# Mutating a nanobody against a Neptuniibacter LUD domain protein

The surface covered by this nanobody centred on a strand of its target, a LUD domain-containing protein from Neptuniibacter, and took in the flanking loops and a neighbouring helix. All structures and outcomes here were computed, and no affinity was measured.

Target sequence: MEKLKRKLSLLNVPVYEIQEDSELTNVLYQHLDQLGEELVSAPLKLYFGTHNVDAATSDNQLNVIVFQTLLAVEESSILFVDKGVNDNINLLNVSHYSALIVQERNIVDSIEVALHRISSASGYYNNYMEIISPDSIPSNSIIIIKKD

Starting nanobody: QVQLVESGGGSVQAGGSLRLSCAASGNVRSLAAMGWFRQGPGKEREGVASIDLRLGTTYYTDSVKGRFTISQDNAKNTIYLQMNSLKPEDTAMYFCAGGPYVVVGRIKEEDYDYWGRGTQVTVSS

Modelled complex:
Amino acid sequence: MEKLKRKLSLLNVPVYEIQEDSELTNVLYQHLDQLGEELVSAPLKLYFGTHNVDAATSDNQLNVIVFQTLLAVEESSILFVDKGVNDNINLLNVSHYSALIVQERNIVDSIEVALHRISSASGYYNNYMEIISPDSIPSNSIIIIKKD
Amino acid sequence: QVQLVESGGGSVQAGGSLRLSCAASGNVRSLAAMGWFRQGPGKEREGVASIDLRLGTTYYTDSVKGRFTISQDNAKNTIYLQMNSLKPEDTAMYFCAGGPYVVVGRIKEEDYDYWGRGTQVTVSS
């Protein structure tokens, strides 16, 4: 994963590491604190990759949309992001904060390995997938690497 | 549309234990949070415990910390509330709730869209 982290660092994409999923909220507060005190004082509202966070959630709470990645490519830092069952929402381009969770065990060496694993995994449950190059990661996004 | 069905309520002596269950059905993939609320005699309904269904993070109201444990079985779309060291003031109708997002550290009715019918818990001296 060192090539992945190095490339993201060169692109100024924030990267954090966690051991347990329960650490995610602390990492999110740490990151938002670096952006400003006002952002830290509001309750943190977490959405998971499948929900519309538009005008229907019009309170002043901080919204973070959490995505799981299916795979990440070590050589190129390309991400295969699970978008859930709702294809009509471009969550990565909205004004919300996004967290992309990358499982260490799902980091593969090359795009060829990634494509092989996807074609071998027959368990798509109406979920949509987005392939994102590291240059296309929105500025309001952070990467969370979950260590094995 | 999500349906929530509670079970496991009953009567118990102070110091005893009960385990509540709440099974979710329907569009369960829309849920990010589930939790337990309770309403005692002459009181407003209050949050008890909640769980982030994706991350597993749990939250508790202060009066139950260390005595109650919320948990989930994702394969069965079910959450549980293990209630230990029960006190007479825990007597209430307990409601299961589900919602589309998690508010970190907060258990409020306004954040939950779906509700069960409730199960009675009675703790006698």
């Amino acid at each position: 994963m060192e090539k992945l982290k190095r490339k993201l660092s060169l692109l100024n994409v924030p990267v954090y590491e966690i051991q347990e999923d329960s650490e995610l909220t602390n990492v999110l507060y740490q990151h938002l604190d670096q952006l400003g005190e006002e952002l830290v004082s509001a309750p943190l509202k977490l959405y998971f990759g499948t929900h519309n966070v538009d005008a229907a959630t019009s309170d002043n709470q901080l919204n973070v949309i959490v995505f799981q990645t299916l795979l990440a490519v070590e050589e190129s830092s390309i991400l295969f992001v699970d978008k859930g069952v709702n294809d009509n929402i471009n969550l990565l381009n909205v004004s919300h904060y996004s967290a992309l969770i990358v499982q260490e065990r799902n980091i593969v060496d090359s795009i060829e390995v990634a494509l092989h694993r996807i074609s071998s995994a027959s368990g798509y449950y109406n979920n949509y997938m987005e392939i994102i190059s590291p240059d296309s990661i929105p500025s309001n996004s952070i990467i969370i690497i979950k260590k094995d | 549309q999500v349906q929530l069905v509670e079970s496991g309520g009953g009567s118990v002596q102070a110091g005893g234990s009960l385990r509540l269950s709440c099974a979710a059905s329907g569009n369960v993939r829309s849920l990010a949070a589930m939790g337990w609320f309770r309403q005692g005699p002459g009181k407003e309904r209050e949050g008890v415990a909640s769980i982030d269904l994706r991350l597993g993070t749990t939250y508790y109201t202060d009066s139950v910390k260390g005595r109650f444990t919320i948990s989930q079985d994702n394969a069965k779309n079910t959450i549980y509330l293990q209630m230990n060291s029960l006190k007479p003031e825990d007597t209430a109708m307990y409601f299961c709730a589900g919602g589309p997002y998690v508010v970190v550290g907060r258990i409020k009715e306004e954040d939950y869209d779906y509700w069960g019918r409730g199960t009675q818990v009675t703790v006698s001296s």

Residues are numbered sequentially along each chain, without an antibody numbering scheme. In the starting model, the binder's CDR3 residues Tyr101 to Val104 lay along target Pro43 to Tyr47. Binder Ala32 in CDR1 and Asp52, Arg54 and Leu55 in CDR2 gathered around target Phe48. Also in CDR1, Arg29 hydrogen-bonded to target Asn127, and the Ser30 backbone to target His51. This design was the first lead, and each variant was built from and compared with the current lead, the best design up to that point.

Variant 1. Tyr101Phe removed the hydroxyl from the CDR3 tyrosine that rested against target Lys45 and Tyr47. Computed binding went down sharply, and the mutation was dropped. The nanobody could no longer be placed reliably on the target. Since the ring was unchanged, the hydroxyl probably mattered, perhaps by suiting the polar ends of those target side chains, although no hydrogen bond had been identified for it.

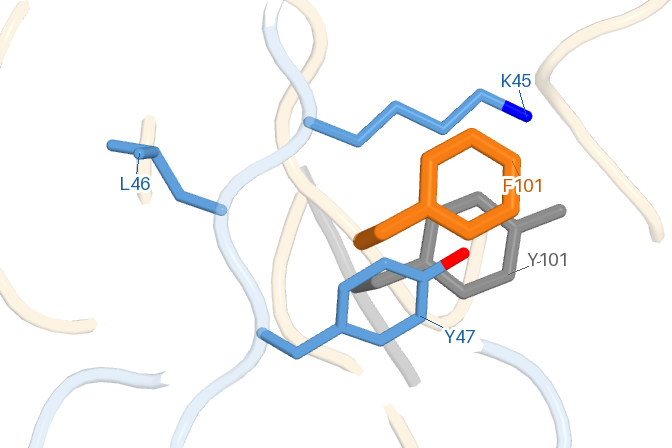
Tyr101Phe beside target Lys45, Leu46 and Tyr47, with the old side chain gray, the new one orange and target residues blue. Each close-up shows one of several predicted models, with close polar atoms joined by dashes; only those that persist from model to model count as bonds in the text.

Variant 2. Asp52Trp/Pro100Thr replaced the CDR2 aspartate lying against target Phe48 and a CDR3 proline that grazed target Tyr47 and His51. Computed binding stayed about level, so the current lead remained. Trp52 reached target Thr25 and Leu46, and Thr100 stayed peripheral, but binder Leu55 lost contact with target Leu24. The gains and losses may have cancelled.

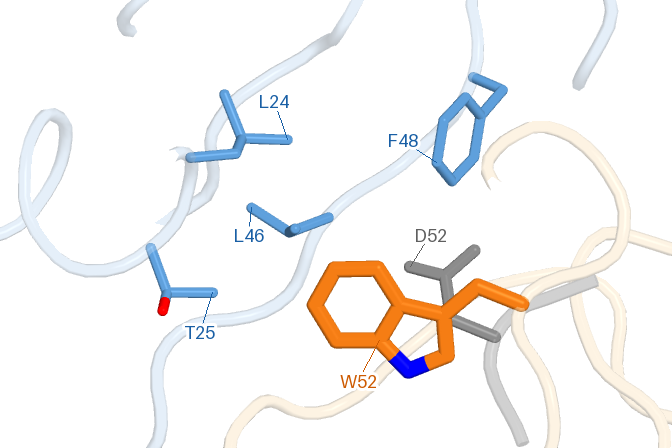
Asp52Trp with target Leu24, Thr25, Leu46 and Phe48.

Variant 3. Tyr101Asp/Val102Met changed the tyrosine on target Lys45 and Tyr47 along with its neighbour, whose backbone hydrogen-bonded to that of target Leu46. The pair sent computed binding far down and was discarded. No dependable complex emerged. Aspartate might seem a natural partner for lysine, but it gives up the ring's broad packing surface. That loss was a plausible cause, though the methionine's share was unknown.

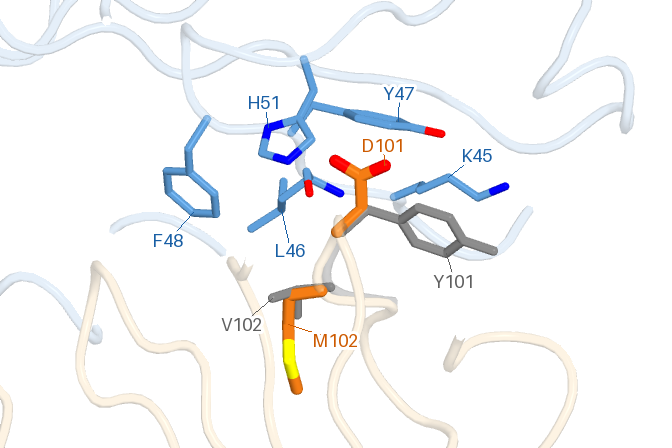
Tyr101Asp/Val102Met laid onto the earlier design's pose, near target Lys45 to Phe48 and His51.

Variant 4. Pro100Tyr/Val104Pro altered the proline near target Tyr47 and His51, and a CDR3 valine nestled among target Thr25, Tyr29, Leu44 and Leu46. That valine also shared a backbone hydrogen bond with Leu44. Computed binding went down, and neither mutation was kept. The binding geometry was uncertain, but proline lacks an amide hydrogen and restricts the backbone, so Pro104 may have disturbed the pairing.

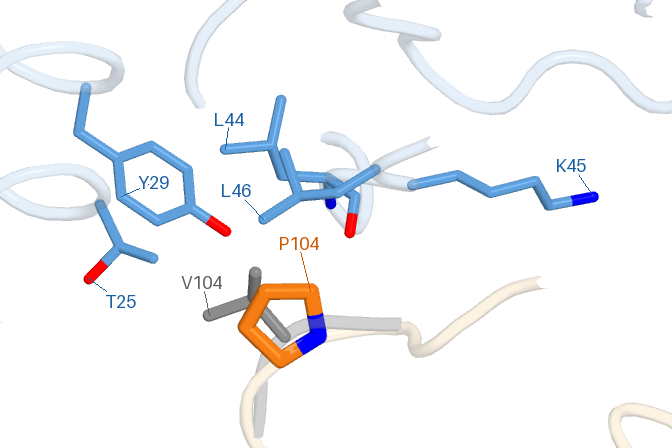
Val104Pro laid onto the earlier design's pose, among target Thr25, Tyr29, Leu44 and Leu46.

Variant 5. Thr57Asn/Val102Pro replaced a CDR2 threonine that brushed target Ser22 and the valine paired with the backbone of target Leu46. Computed binding fell steeply, leaving the current lead in place. There was no trustworthy arrangement to inspect. A proline within the paired CDR3 segment was the likelier culprit, although it was not tested alone.

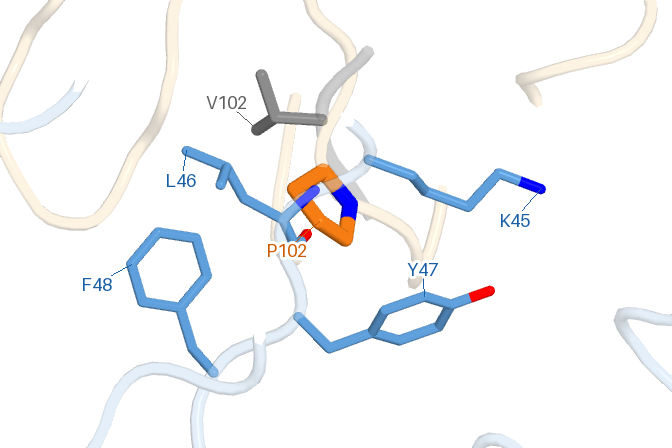
Val102Pro laid onto the earlier design's pose, alongside target Lys45 to Phe48.

Variant 6. Arg54Tyr exchanged the CDR2 arginine that leaned on target Phe48 for an aromatic residue. Computed binding went up by a large margin, and this variant became the current lead. Tyr54 touched the same partner, so the contacts alone did not explain the gain. A rigid ring may have fitted the phenylalanine better than a flexible, charged chain did.

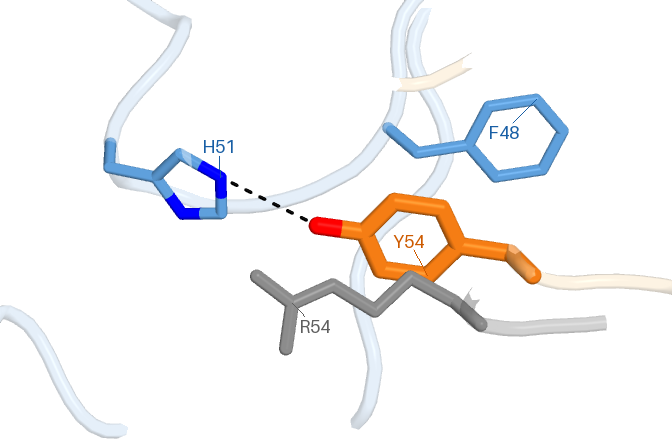
Arg54Tyr with target Phe48 and His51.

Variant 7. Tyr54Phe/Thr57Asn took the hydroxyl off the new ring on target Phe48 and changed the threonine near target Ser22. Computed binding went down, and the pair was set aside. Phe54 still met Phe48, while Asn57 only skimmed target Asp21, Ser22 and Thr25. The hydroxyl may have been useful, but the two effects could not be separated.

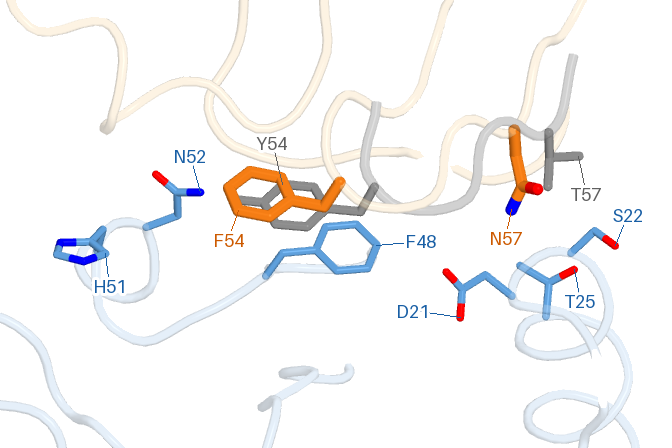
Tyr54Phe/Thr57Asn with target Asp21, Ser22, Thr25 and Phe48.

Variant 8. Thr57His/Tyr101Ile changed the threonine at the edge of target Ser22 and the tyrosine against target Lys45 and Tyr47. A large drop in computed binding followed, and the current lead stood. His57 settled against Ser22, and binder Ile101 kept both of the tyrosine's partners. A branched aliphatic chain probably could not stand in for the flat, polar-tipped ring, even while touching the same residues.

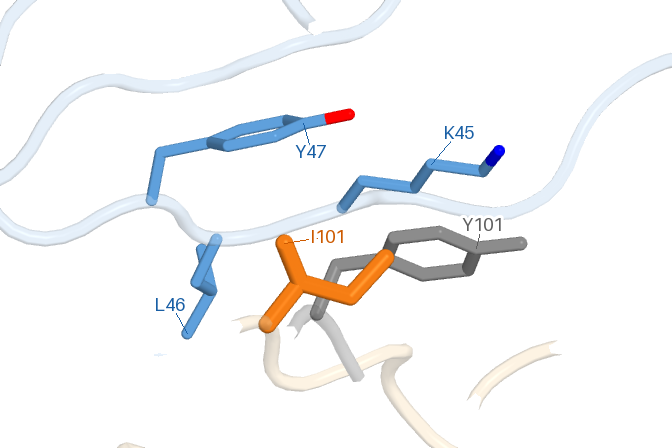
Tyr101Ile beside target Lys45, Leu46 and Tyr47.

Variant 9. Leu55Val/Tyr101Asp shortened the CDR2 leucine that spanned target Asp21, Leu24 and Phe48, and replaced the tyrosine on target Lys45 and Tyr47. Computed binding went down heavily, and both were rejected. The model offered no reliable placement. Given the earlier variants, losing Tyr101 could have been enough, so little could be concluded about Val55.

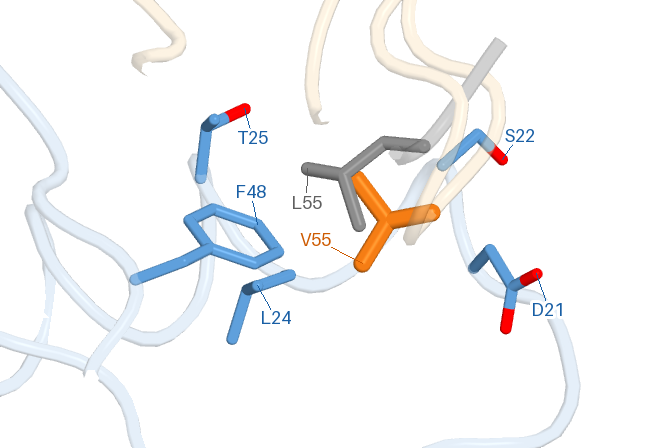
Leu55Val with target Asp21, Leu24 and Phe48.

Variant 10. Arg106Lys kept the positive charge at a CDR3 position that lightly touched target Pro43. Computed binding declined, so the arginine stayed. Lys106 actually sat more firmly against Pro43, and the contacts left the decline unexplained.

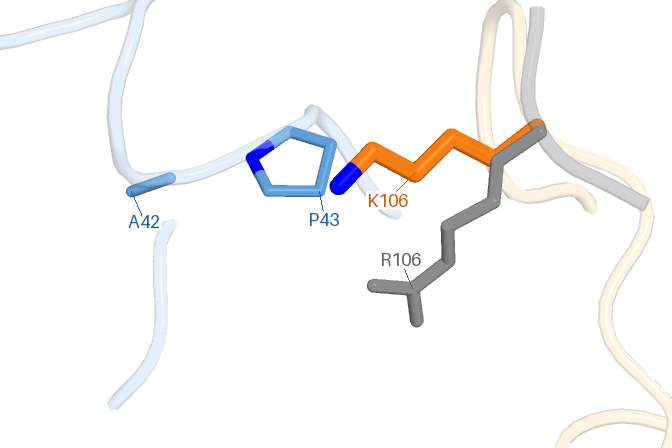
Arg106Lys near target Ala42 and Pro43.

Variant 11. Ser30Gln/Leu55Met lengthened a CDR1 serine, by now only grazing target His51 and Asn52, and replaced the leucine on target Asp21, Leu24 and Phe48. With these mutations computed binding went down, and neither was carried forward. Both new residues kept the same partners. Methionine's greater flexibility may have carried a cost, but the contacts showed no clear cause.

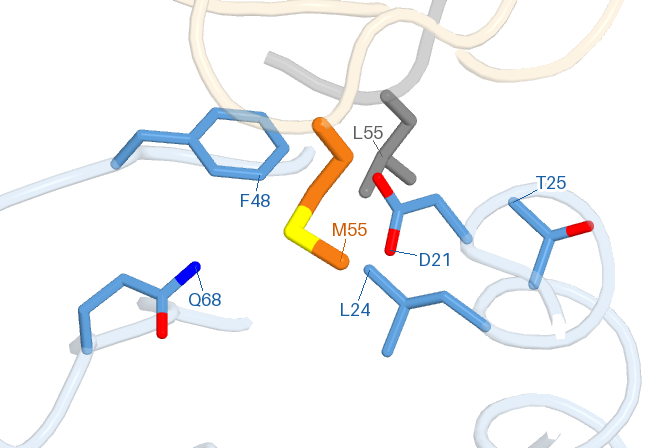
Leu55Met with target Asp21, Leu24, Thr25, Phe48 and Gln68.

Variant 12. Tyr54Phe/Tyr101Asp changed two tyrosines, the first on target Phe48 and the second on target Lys45 and Tyr47. Computed binding dropped far below that of the current lead, which was retained. As in the other variants carrying Asp101, no convincing complex was found, which pointed to that shared mutation as the main cause.

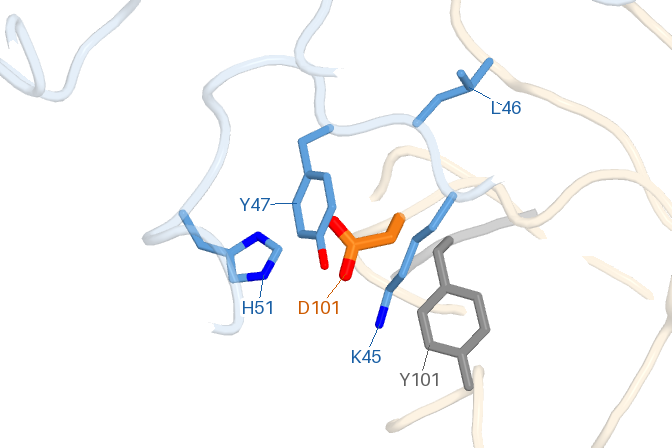
Tyr101Asp with target Lys45, Leu46, Tyr47 and His51.

Variant 13. Asp52Phe put a hydrophobic ring in place of the aspartate against target Phe48. Computed binding went down, and the mutation was left behind. Phe52 contacted target Leu46, Phe48 and Val66, and the nanobody shifted. The binder's Leu31 backbone gained a hydrogen bond to target His51 and its Val102 packed against target Leu46, while its Leu55 left target Asp21. Accommodating the ring may have cost more than the added contacts returned.

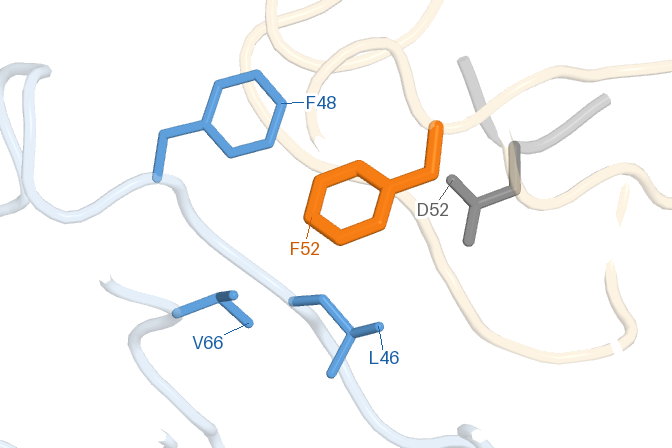
Asp52Phe with target Leu46, Phe48 and Val66.

Variant 14. Leu55Phe/Tyr101Ala enlarged the leucine on target Asp21, Leu24 and Phe48 and trimmed the tyrosine on target Lys45 and Tyr47. The result was a steep fall in computed binding, with no change of lead. Both positions kept their partners, and Phe55 also reached the target's own Ile101. Binder Tyr54 gained target Gln68, while binder Val103 lost target Pro43. The extra CDR2 packing apparently could not offset shrinking the tyrosine to a methyl group.

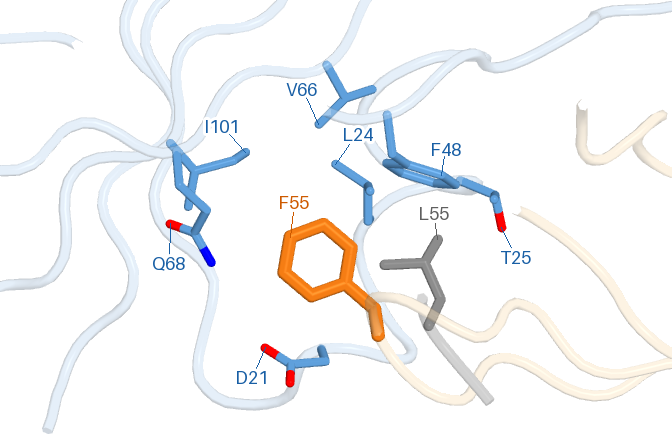
Leu55Phe with target Asp21, Leu24, Phe48, Gln68 and Ile101.

Variant 15. Asp52Thr substituted a neutral, branched residue for the aspartate beside target Phe48. Computed binding went down sharply, and Asp52 was kept. Thr52 still touched Phe48, and the binder's Leu31 backbone gained a hydrogen bond to target His51, so the contacts did not account for the loss. Nor was charge a complete explanation, since tryptophan had been tolerated here alongside Pro100Thr.

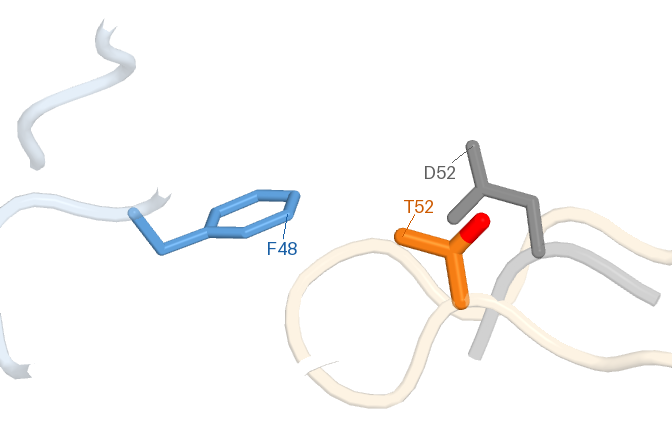
Asp52Thr beside target Phe48.

Variant 16. Thr57Asn/Arg106Ser changed two peripheral residues, which brushed target Ser22 and Pro43 respectively. Computed binding went up, making this the current lead. Asn57 packed against Ser22 and hydrogen-bonded to its backbone, as did the backbone of binder Leu55. Ser106 had no lasting contact, binder Asp52 left target Phe48, and binder Arg29 lost a backbone hydrogen bond it had been making to target His51. The new bonds to the helix plausibly helped, but Asn57 had not formed its bond in variant 7, so the credit belonged to the pair.

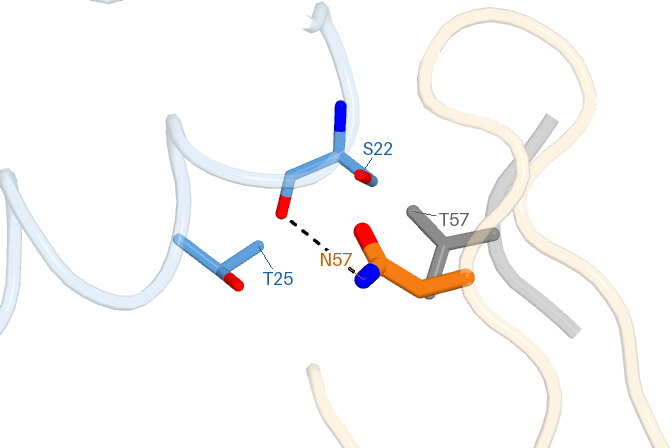
Thr57Asn with target Ser22 and Thr25.

Variant 17. Arg29Ser/Ser30Asn replaced two CDR1 residues that had no persistent target contact in the current lead. Computed binding rose, and both mutations were adopted. Ser29 and Asn30 each only grazed target His51, too little to explain the improvement or to assign it to either one.

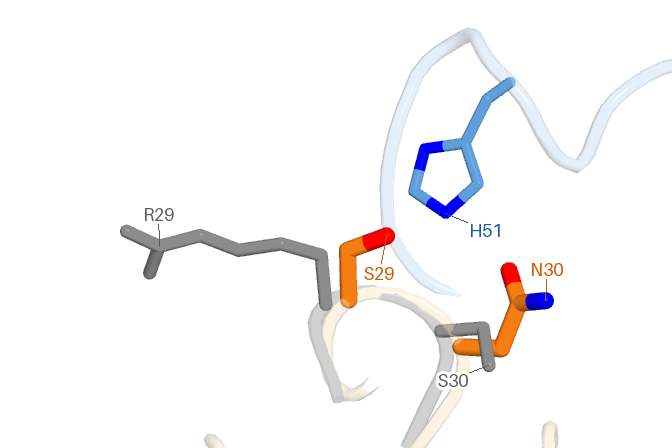
Arg29Ser/Ser30Asn near target His51.

The best design overall was variant 17, which carried Arg29Ser/Ser30Asn/Arg54Tyr/Thr57Asn/Arg106Ser. Its computed binding was far above that of the start, and its interface was predicted with confidence.

Final nanobody: QVQLVESGGGSVQAGGSLRLSCAASGNVSNLAAMGWFRQGPGKEREGVASIDLYLGNTYYTDSVKGRFTISQDNAKNTIYLQMNSLKPEDTAMYFCAGGPYVVVGSIKEEDYDYWGRGTQVTVSS

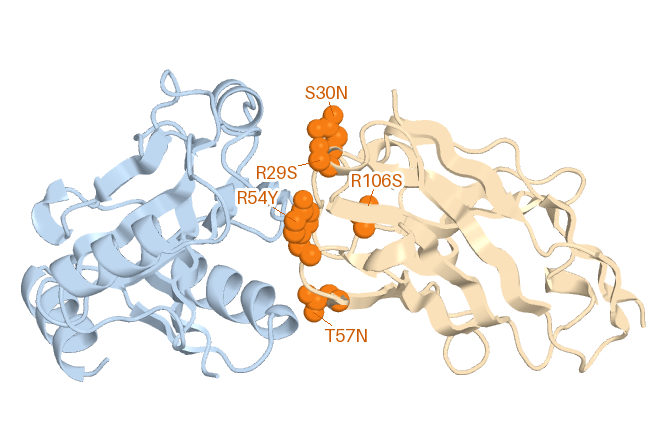
The whole final complex, with the target pale blue, the binder pale orange and side chains that differ from the start as orange spheres.

Against this target, the predictions favored a CDR3 that paired backbone to backbone, binder Val102 with target Leu46 and binder Val104 with target Leu44. Compact hydrophobic side chains accompanied that pairing, with Val102 on target Leu46 and Phe48, Val103 on target Pro43 and Lys45, and Val104 reaching target Thr25 and Tyr29. Tyrosine at binder position 101, against target Lys45 and Tyr47, was the clearest preference, since every variant lacking it lost heavily in computed binding.

In the binder's CDR2, the predictions favored tyrosine at 54, joining Ala32 on target Phe48, and leucine at 55, bridging that ring and the helix. They also favored a hydrogen-bonding asparagine at 57 beside target Ser22, when combined with serine at 106, and the small polar pair Ser29 and Asn30 in CDR1. The changes to avoid were replacing Tyr101, putting threonine or phenylalanine at 52 or lysine at 106, and probably placing proline at 102 or 104, where the binder's backbone met the target's.